# Shaping a minibinder for a Streptomyces DUF1902 protein

The target is a DUF1902 domain-containing protein from an unclassified Streptomyces.

Target sequence: MSDRTAVEYHWIITLTGTLGPERTQVTVGDRGTVTHIPANTTRAQICDELVASIKDAVLARTGMLLEEPNIVCFQLEPNQL

Starting binder: MTEAEAFRLLASFIDKLPKDKVPAVNLTIFPPPTEKEKEEAERKKNGPKRDGFYSTFTIPINELPQEEIYRQVKSVVKMIMNILAQ

Folding the sequences together gives this model.
């Protein structure tokens, strides 16, 4: 198979952390897809990208930055069975 | 409903919970993407696509002094009101 073939992955991430000045405990979850070329990418790089993207969504929707995020679930699999 | 009214309702409910049987209260919200997020996703053809976002706020009522419980209730209510206002 070519080194340049892109693969669509399905992912699930659950994070814990805190929001706001009272350090409210929060759990944030999301799922979706992402496309990468496996020869150029590691699971760790995809995880970091997705965590950053979820933090951006938390900021956009709540107005507050998710602090001290901790990964409690991370799944990343090719979307095609 | 105002933020103050929402605080009083949630705080009153929590005050009635038996703390020896209920260690925490969780509130889960499934906010949809904002219009700006949708526009950004359309521009980023290769970015992650999402369809399951949720946020759960936790108030550990058995571990916190009453004043701290009320501060957490106020914070959670404010955050929920902000989400709803988008």
């Amino acid at each position: 198979m070519s080194d340049r073939t892109a693969v669509e992955y399905h992912w699930i991430i659950t994070l814990t952390g805190t929001l706001g000045p009272e350090r409210t405990q929060v759990t944030v979850g999301d799922r979706g897809t992402v496309t990468h070329i496996p020869a150029n990418t590691t699971r760790a790089q995809i995880c970091d990208e997705l965590v950053a993207s979820i933090k951006d969504a938390v900021l956009a929707r709540t107005g507050m930055l998710l602090e001290e995020p901790n990964i409690v679930c991370f799944q990343l699999e090719p979307n095609q069975l | 409903m105002t933020e103050a009214e929402a605080f009083r309702l949630l705080a009153s409910f929590i005050d009635k919970l038996p703390k020896d049987k209920v260690p925490a209260v969780n509130l889960t919200i499934f906010p949809p993407p904002t219009e700006k997020e949708k526009e950004e996703a359309e521009r980023k053809k290769n970015g992650p696509k999402r369809d399951g976002f949720y946020s759960t706020f936790t108030i550990p009522i058995n571990e916190l002094p009453q004043e701290e419980i009320y501060r957490q209730v106020k914070s959670v209510v404010k955050m929920i009101m902000n989400i709803l206002a988008q």

All structures here are computer models, and every binding outcome is a prediction drawn from them, not a measurement.

## The second helix and the paired strands

What happens with Thr34→Asp in a binder loop and Glu37→Tyr in its second helix? Computed binding goes down. Tyr37 still lies against target Arg61 but cannot form glutamate's salt bridge, and Asp34 loses threonine's contact with that arginine. Either loss could matter.

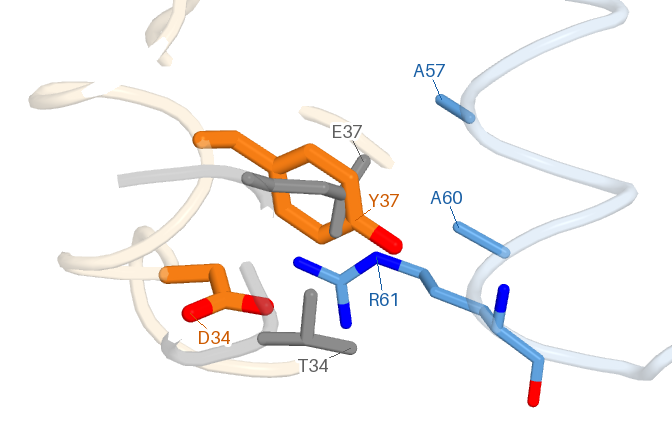
Glu37→Tyr and Thr34→Asp near target Ala57, Ala60 and Arg61, with old side chains in gray, new ones in orange and target residues in blue. In every panel, a dashed line is a polar contact in that particular model; the text counts only contacts that most of the models share.

How about Asp51→Thr in the binder's second strand, with Ile83→Phe in its third helix? The pair is predicted to be neutral, so the starting design remains the parent, the design that each round builds on. Thr51 keeps the backbone pairing with target Arg31, replacing a salt bridge with a hydrogen bond to that residue's backbone. Phe83 leans on target Arg61, whereas isoleucine rested on target Thr62.

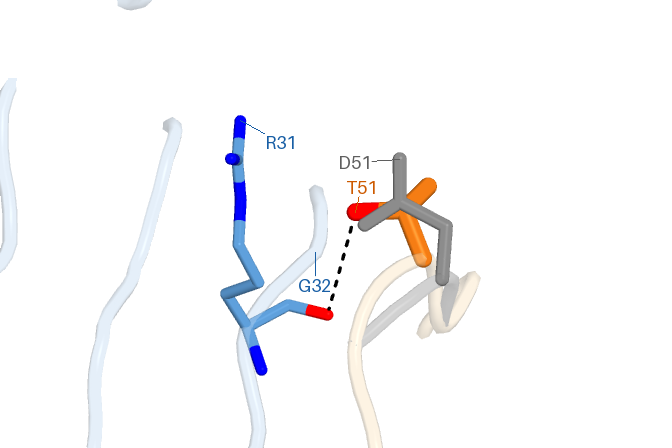
Asp51→Thr beside target Arg31 and Gly32.

What does Tyr54→Asn do by itself in that strand? The design is predicted to bind more tightly and becomes the parent. Asn54 gives up tyrosine's contact with target Val28 but stays paired with target Gly29, while binder Gly52 gains a backbone hydrogen bond to target Arg31. The smaller side chain may let the strands settle together better.

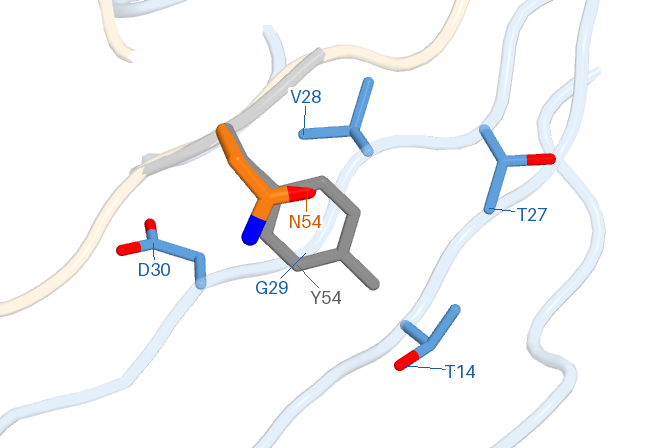
Tyr54→Asn near target Thr27, Val28, Gly29 and Asp30.

Can the binder take Pro48→Ser, just before the strand, together with Phe53→Leu within it? Computed binding falls sharply. Ser48 only grazes the target, where proline nestled against target Val34 and Leu50. Leu53 reaches the same residues as phenylalanine, so losing the rigid, nonpolar proline is a plausible cause, though this round cannot separate the edits.

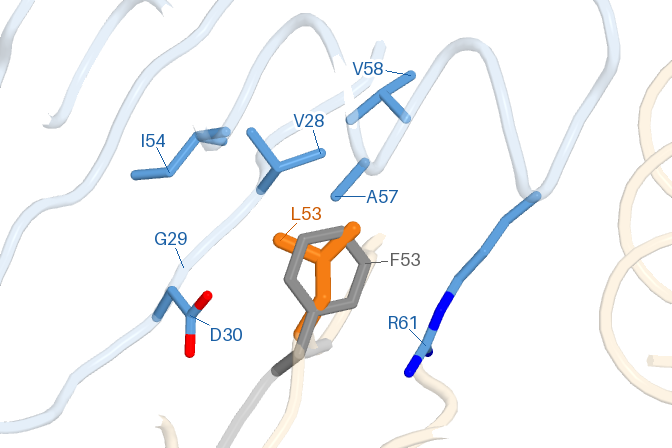
Phe53→Leu among target Val28, Asp30, Ala57, Val58 and Arg61.

## The binder's flanks around target Arg61

What follows from Pro33→His in the loop and Gln86→Pro at the binder's end? This variant underperforms badly in silico. His33 hardly reaches target Arg61, against which proline rested, and binder Pro31 and Thr34 also lose hold of it. Pro86 has no lasting contact, though glutamine had little, and it might disturb the end of the helix.

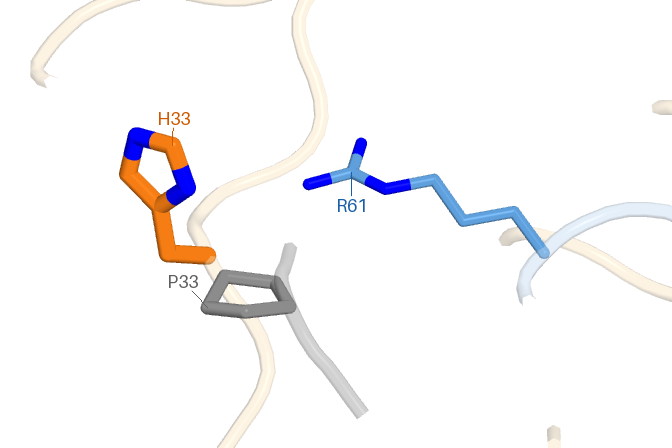
Pro33→His near target Arg61.

How do Glu37→Trp in the second helix and Lys49→Met in the strand fare? They are predicted to be strongly deleterious. Met49 preserves the backbone pairing with target Thr33. Trp37 touches target Arg61 without balancing its charge, and the preceding binder loop loses contacts with that arginine.

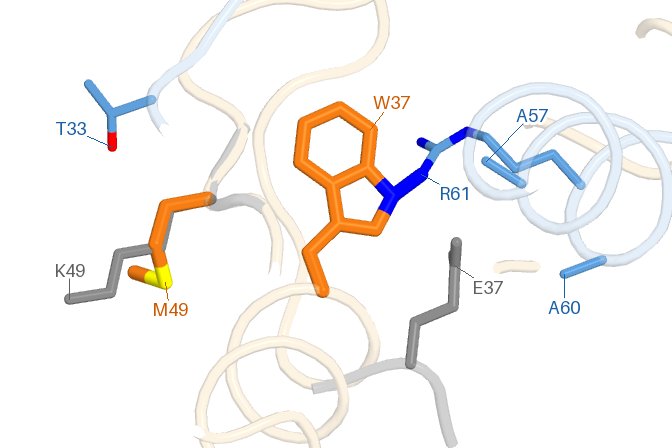
Lys49→Met and Glu37→Trp with target Thr33, Ala57, Ala60 and Arg61.

What if Glu37→Asp is combined with Arg50→Asn in the strand? The binder is predicted to bind more weakly. The shorter Asp37 keeps the salt bridge to target Arg61 but no longer lies against it or target Ala60. Asn50 offers target Asp30 a hydrogen bond in place of a salt bridge and loses its bonds to target Ser53. Reach may count at both positions.

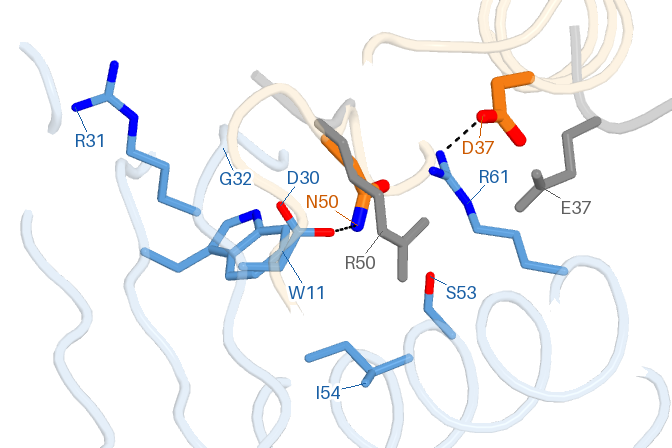
Arg50→Asn and Glu37→Asp with target Trp11, Asp30, Ser53 and Arg61.

And Glu37→Met alone? Computed binding drops. Methionine is similar in length and still touches target Arg61, but the salt bridge and the contact with target Ala60 disappear. With no second edit involved, this is the clearest sign that glutamate suits the position, probably through its charge.

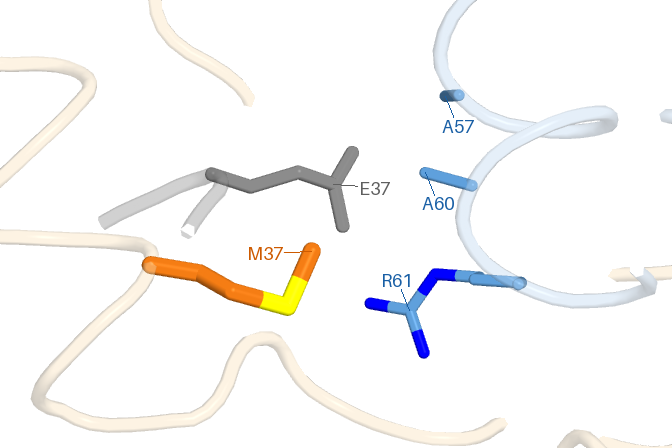
Glu37→Met beside target Ala57, Ala60 and Arg61.

Does the picture change with Thr34→Asn and Glu37→Leu? This pair also underperforms in silico. Leu37 spreads over target Ala57, Ala60 and Arg61, while Asn34 only brushes the arginine. The wider nonpolar contact apparently cannot make up for the missing salt bridge and looser loop.

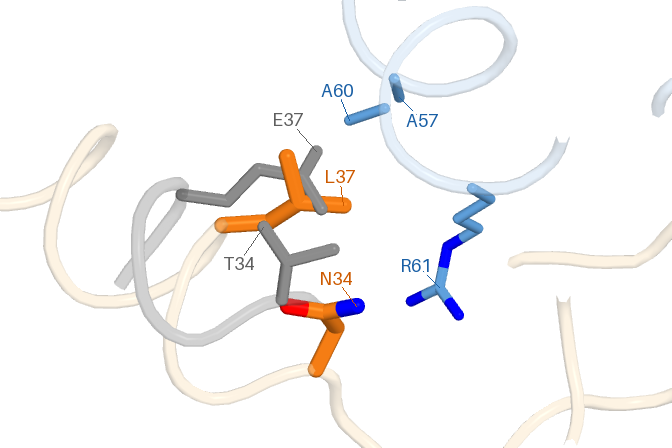
Glu37→Leu and Thr34→Asn near target Ala57, Ala60 and Arg61.

## The strand and the third helix

What comes of Asn54→Lys in the strand and Arg71→His in the third helix? The edits are predicted to be deleterious. Lys54 keeps asparagine's contacts with target Gly29, but binder Gly52 loses its backbone bond to target Arg31. His71, shorter and mostly uncharged, touches target Glu22 without arginine's salt bridge. Either change could be responsible.

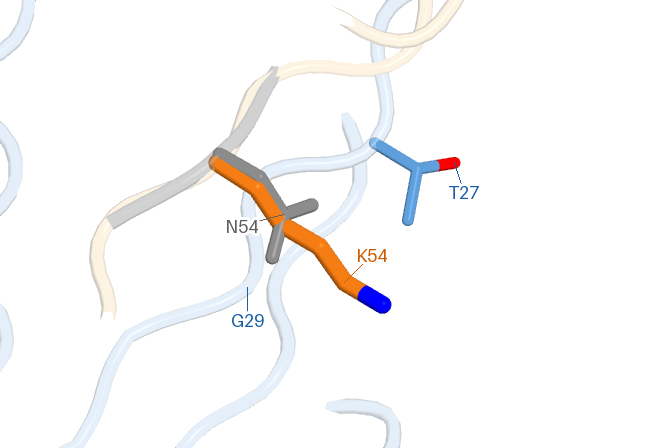
Asn54→Lys near target Thr27 and Gly29.

How does the binder respond to Phe53→Met in the strand and Asn82→Arg in the third helix? It outperforms the parent in silico, and both edits are carried forward. Flexible Met53 fits between the target's strand and helix, reaching target Ile54. Arg82 extends to target Arg61, Thr62 and Gly63 and hydrogen bonds to the Thr62 backbone, where asparagine made only glancing contact. Both could contribute, and the gain comes despite binder Pro31 and Pro33 slipping from target Arg61.

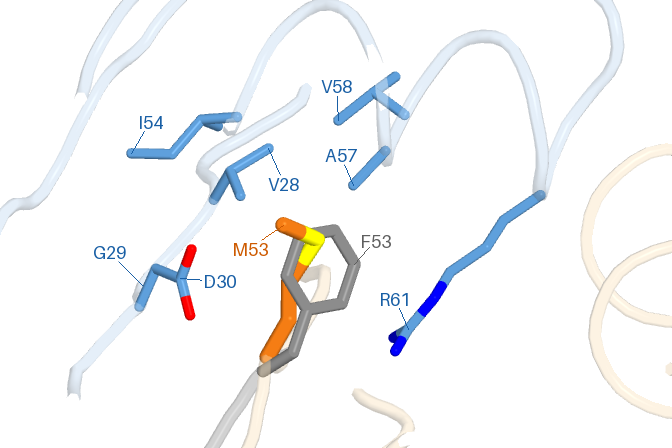
Phe53→Met among target Val28, Asp30, Ile54, Ala57, Val58 and Arg61.

What about Met53→Gln and Arg82→Thr at those same positions? Computed binding declines. Gln53 hydrogen bonds to target Asp30 and Arg61 but withdraws from target Ile54 and Ala57, suggesting that polar bonds are a poor substitute for nonpolar packing here. The short Thr82 also loses the bond to target Thr62.

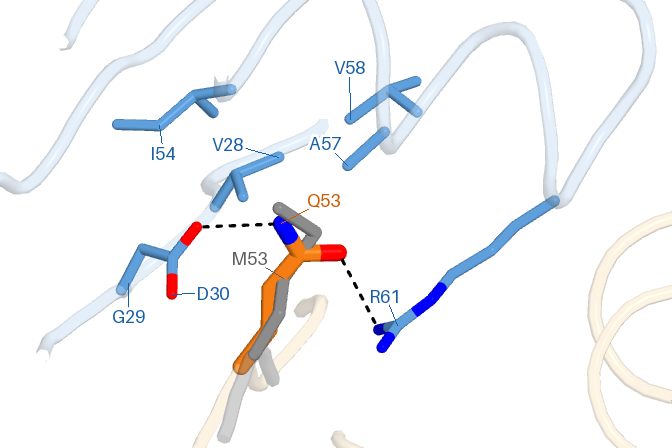
Met53→Gln among target Val28, Asp30, Ile54, Ala57 and Arg61.

Do Pro33→Leu in the loop and Gln86→Asn at the chain's end make a difference? Computed binding is essentially unchanged, and the parent stays. Leu33 only skims target Arg61, as proline now does, and Asn86 trades packing against that residue for a hydrogen bond to its backbone. Both positions seem peripheral in this parent.

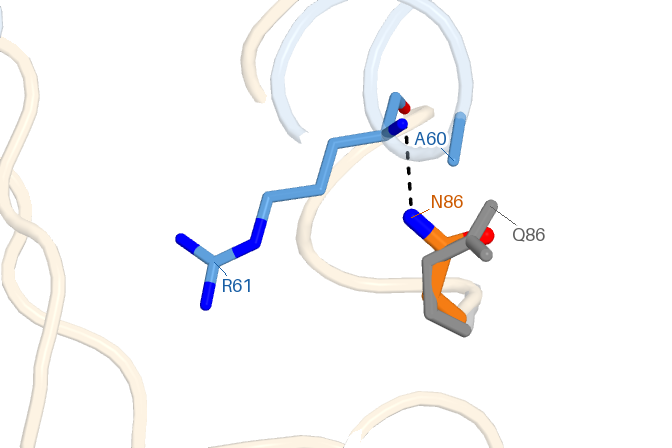
Gln86→Asn near target Ala60 and Arg61.

What is the effect of Ser55→Phe in the strand with Leu84→Tyr in the third helix? The pair is predicted to be beneficial and gives a new parent. Serine scarcely touched the target, whereas the Phe55 ring packs against target Val26, Val28, Val58, Arg61 and Thr62. Position 84 has no stable target contact before or after. Filling this largely nonpolar patch is the likelier explanation, although Tyr84 could act through the binder's fold.

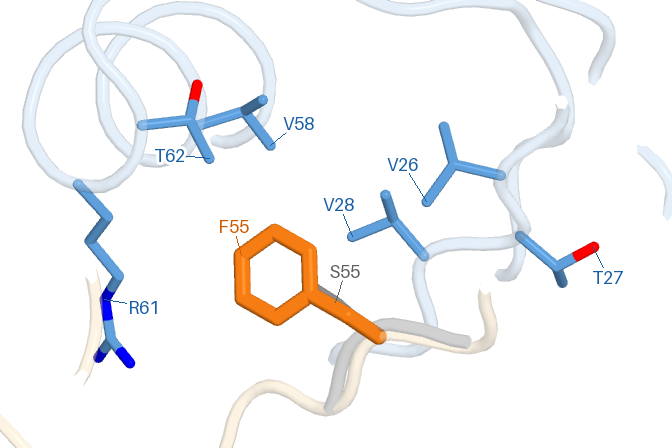
Ser55→Phe against target Val26, Val28, Val58, Arg61 and Thr62.

## Along the strand pairing

Where do Pro32→Leu in the loop and Lys49→Tyr in the strand lead? The result is predicted to bind more weakly. Leu32 gains a backbone hydrogen bond to target Arg61, and Tyr49 pairs with target Thr33 as lysine did. Those contacts do not explain the decline, though small losses appear elsewhere, including between binder Pro48 and target Val34.

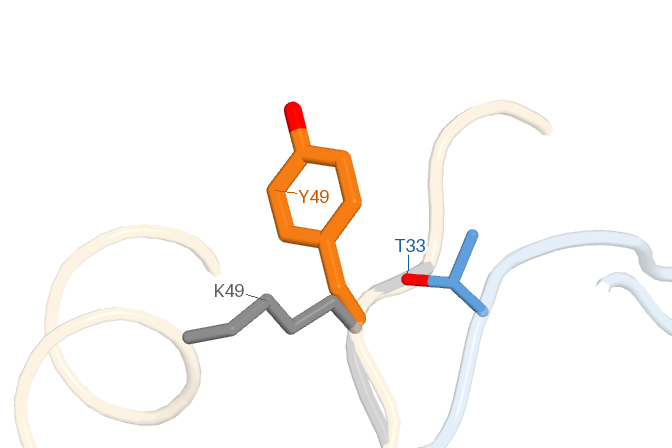
Lys49→Tyr beside target Thr33.

What if the strand's aromatic ring changes place, through Met53→Phe and Phe55→Leu? Computed binding holds about level, so the parent is retained. Leu55 packs only against target Val26, while Phe53 covers most of methionine's site, and binder Pro31 and Pro33 return to target Arg61. These gains and losses may offset each other.

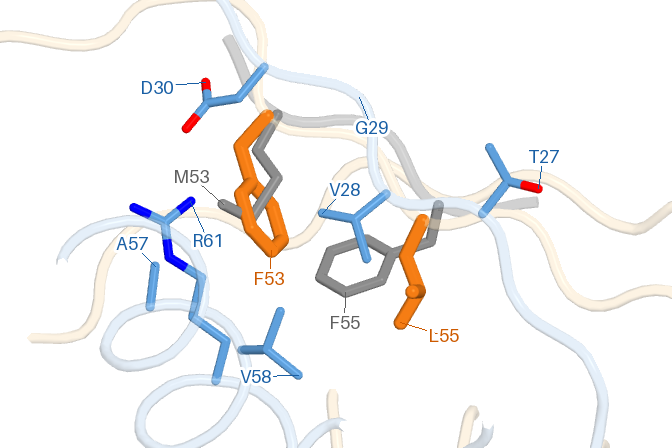
Met53→Phe and Phe55→Leu near target Val28, Asp30, Ala57, Val58 and Arg61.

How does Asp51→Thr fare alongside Phe57→Asn, farther along the strand? The design is predicted to bind far more weakly. Thr51 stays paired with target Arg31. Asn57 hydrogen bonds to the backbone of target Gln25 but leaves target Val26, as does binder Phe55, and binder Thr58 loses its pairing with target Gln25. Since Asp51→Thr belonged to a neutral pair on an earlier parent, suspicion falls mainly on losing Phe57.

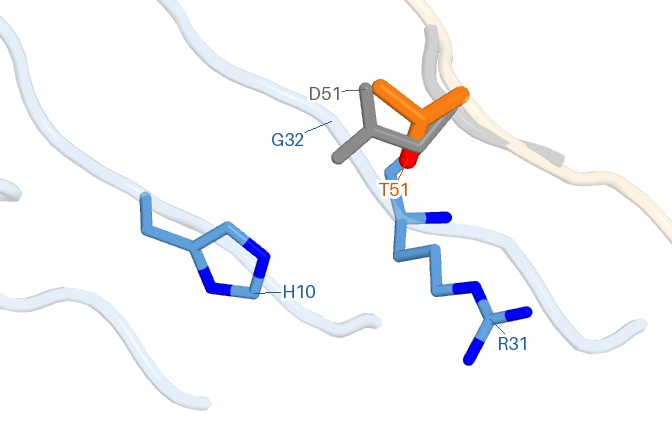
Asp51→Thr near target His10, Arg31 and Gly32.

## What the target asks of a binder

The best design overall carries Phe53→Met, Tyr54→Asn, Ser55→Phe, Asn82→Arg and Leu84→Tyr. It is predicted to bind far more tightly than the starting design, with a confidently modelled interface.

Final binder: MTEAEAFRLLASFIDKLPKDKVPAVNLTIFPPPTEKEKEEAERKKNGPKRDGMNFTFTIPINELPQEEIYRQVKSVVKMIMRIYAQ

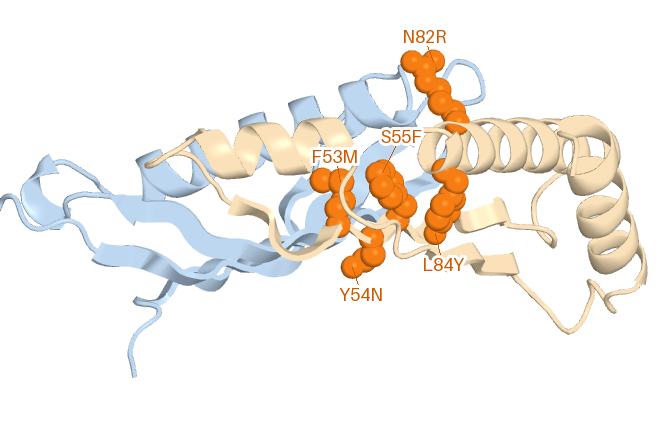
The final complex, with the target in pale blue, the binder in pale orange and side chains that differ from the start as orange spheres.

The predictions favor a binder strand, residues 49 to 58, whose backbone pairs with the target between Gln25 and Thr33. It carries large nonpolar side chains, Met53, Phe55 and Phe57, over target Val26, Val28 and the adjoining helix. Phe53 with Leu55 does about as well. Binder position 54 does better with asparagine than tyrosine, and Pro48 sits against target Val34 and Leu50.

Around this core, the models favor long, complementary charges: binder Glu37 for target Arg61, binder Arg50 for target Asp30 and binder Arg71 for target Glu22. Of these, only Glu37 is tested alone. In the binder's third helix, Gln72 and Ser75 hydrogen bond to target Thr24, Met79 covers target Leu19 and Met64, and Arg82 and Ile83 meet target Thr62.

The predictions argue against removing the charge at binder position 37. More tentatively, since the evidence comes from paired edits, they also argue against shortening the charged partners, replacing Pro48 or putting polar side chains at binder positions 53 and 57, even when these add hydrogen bonds.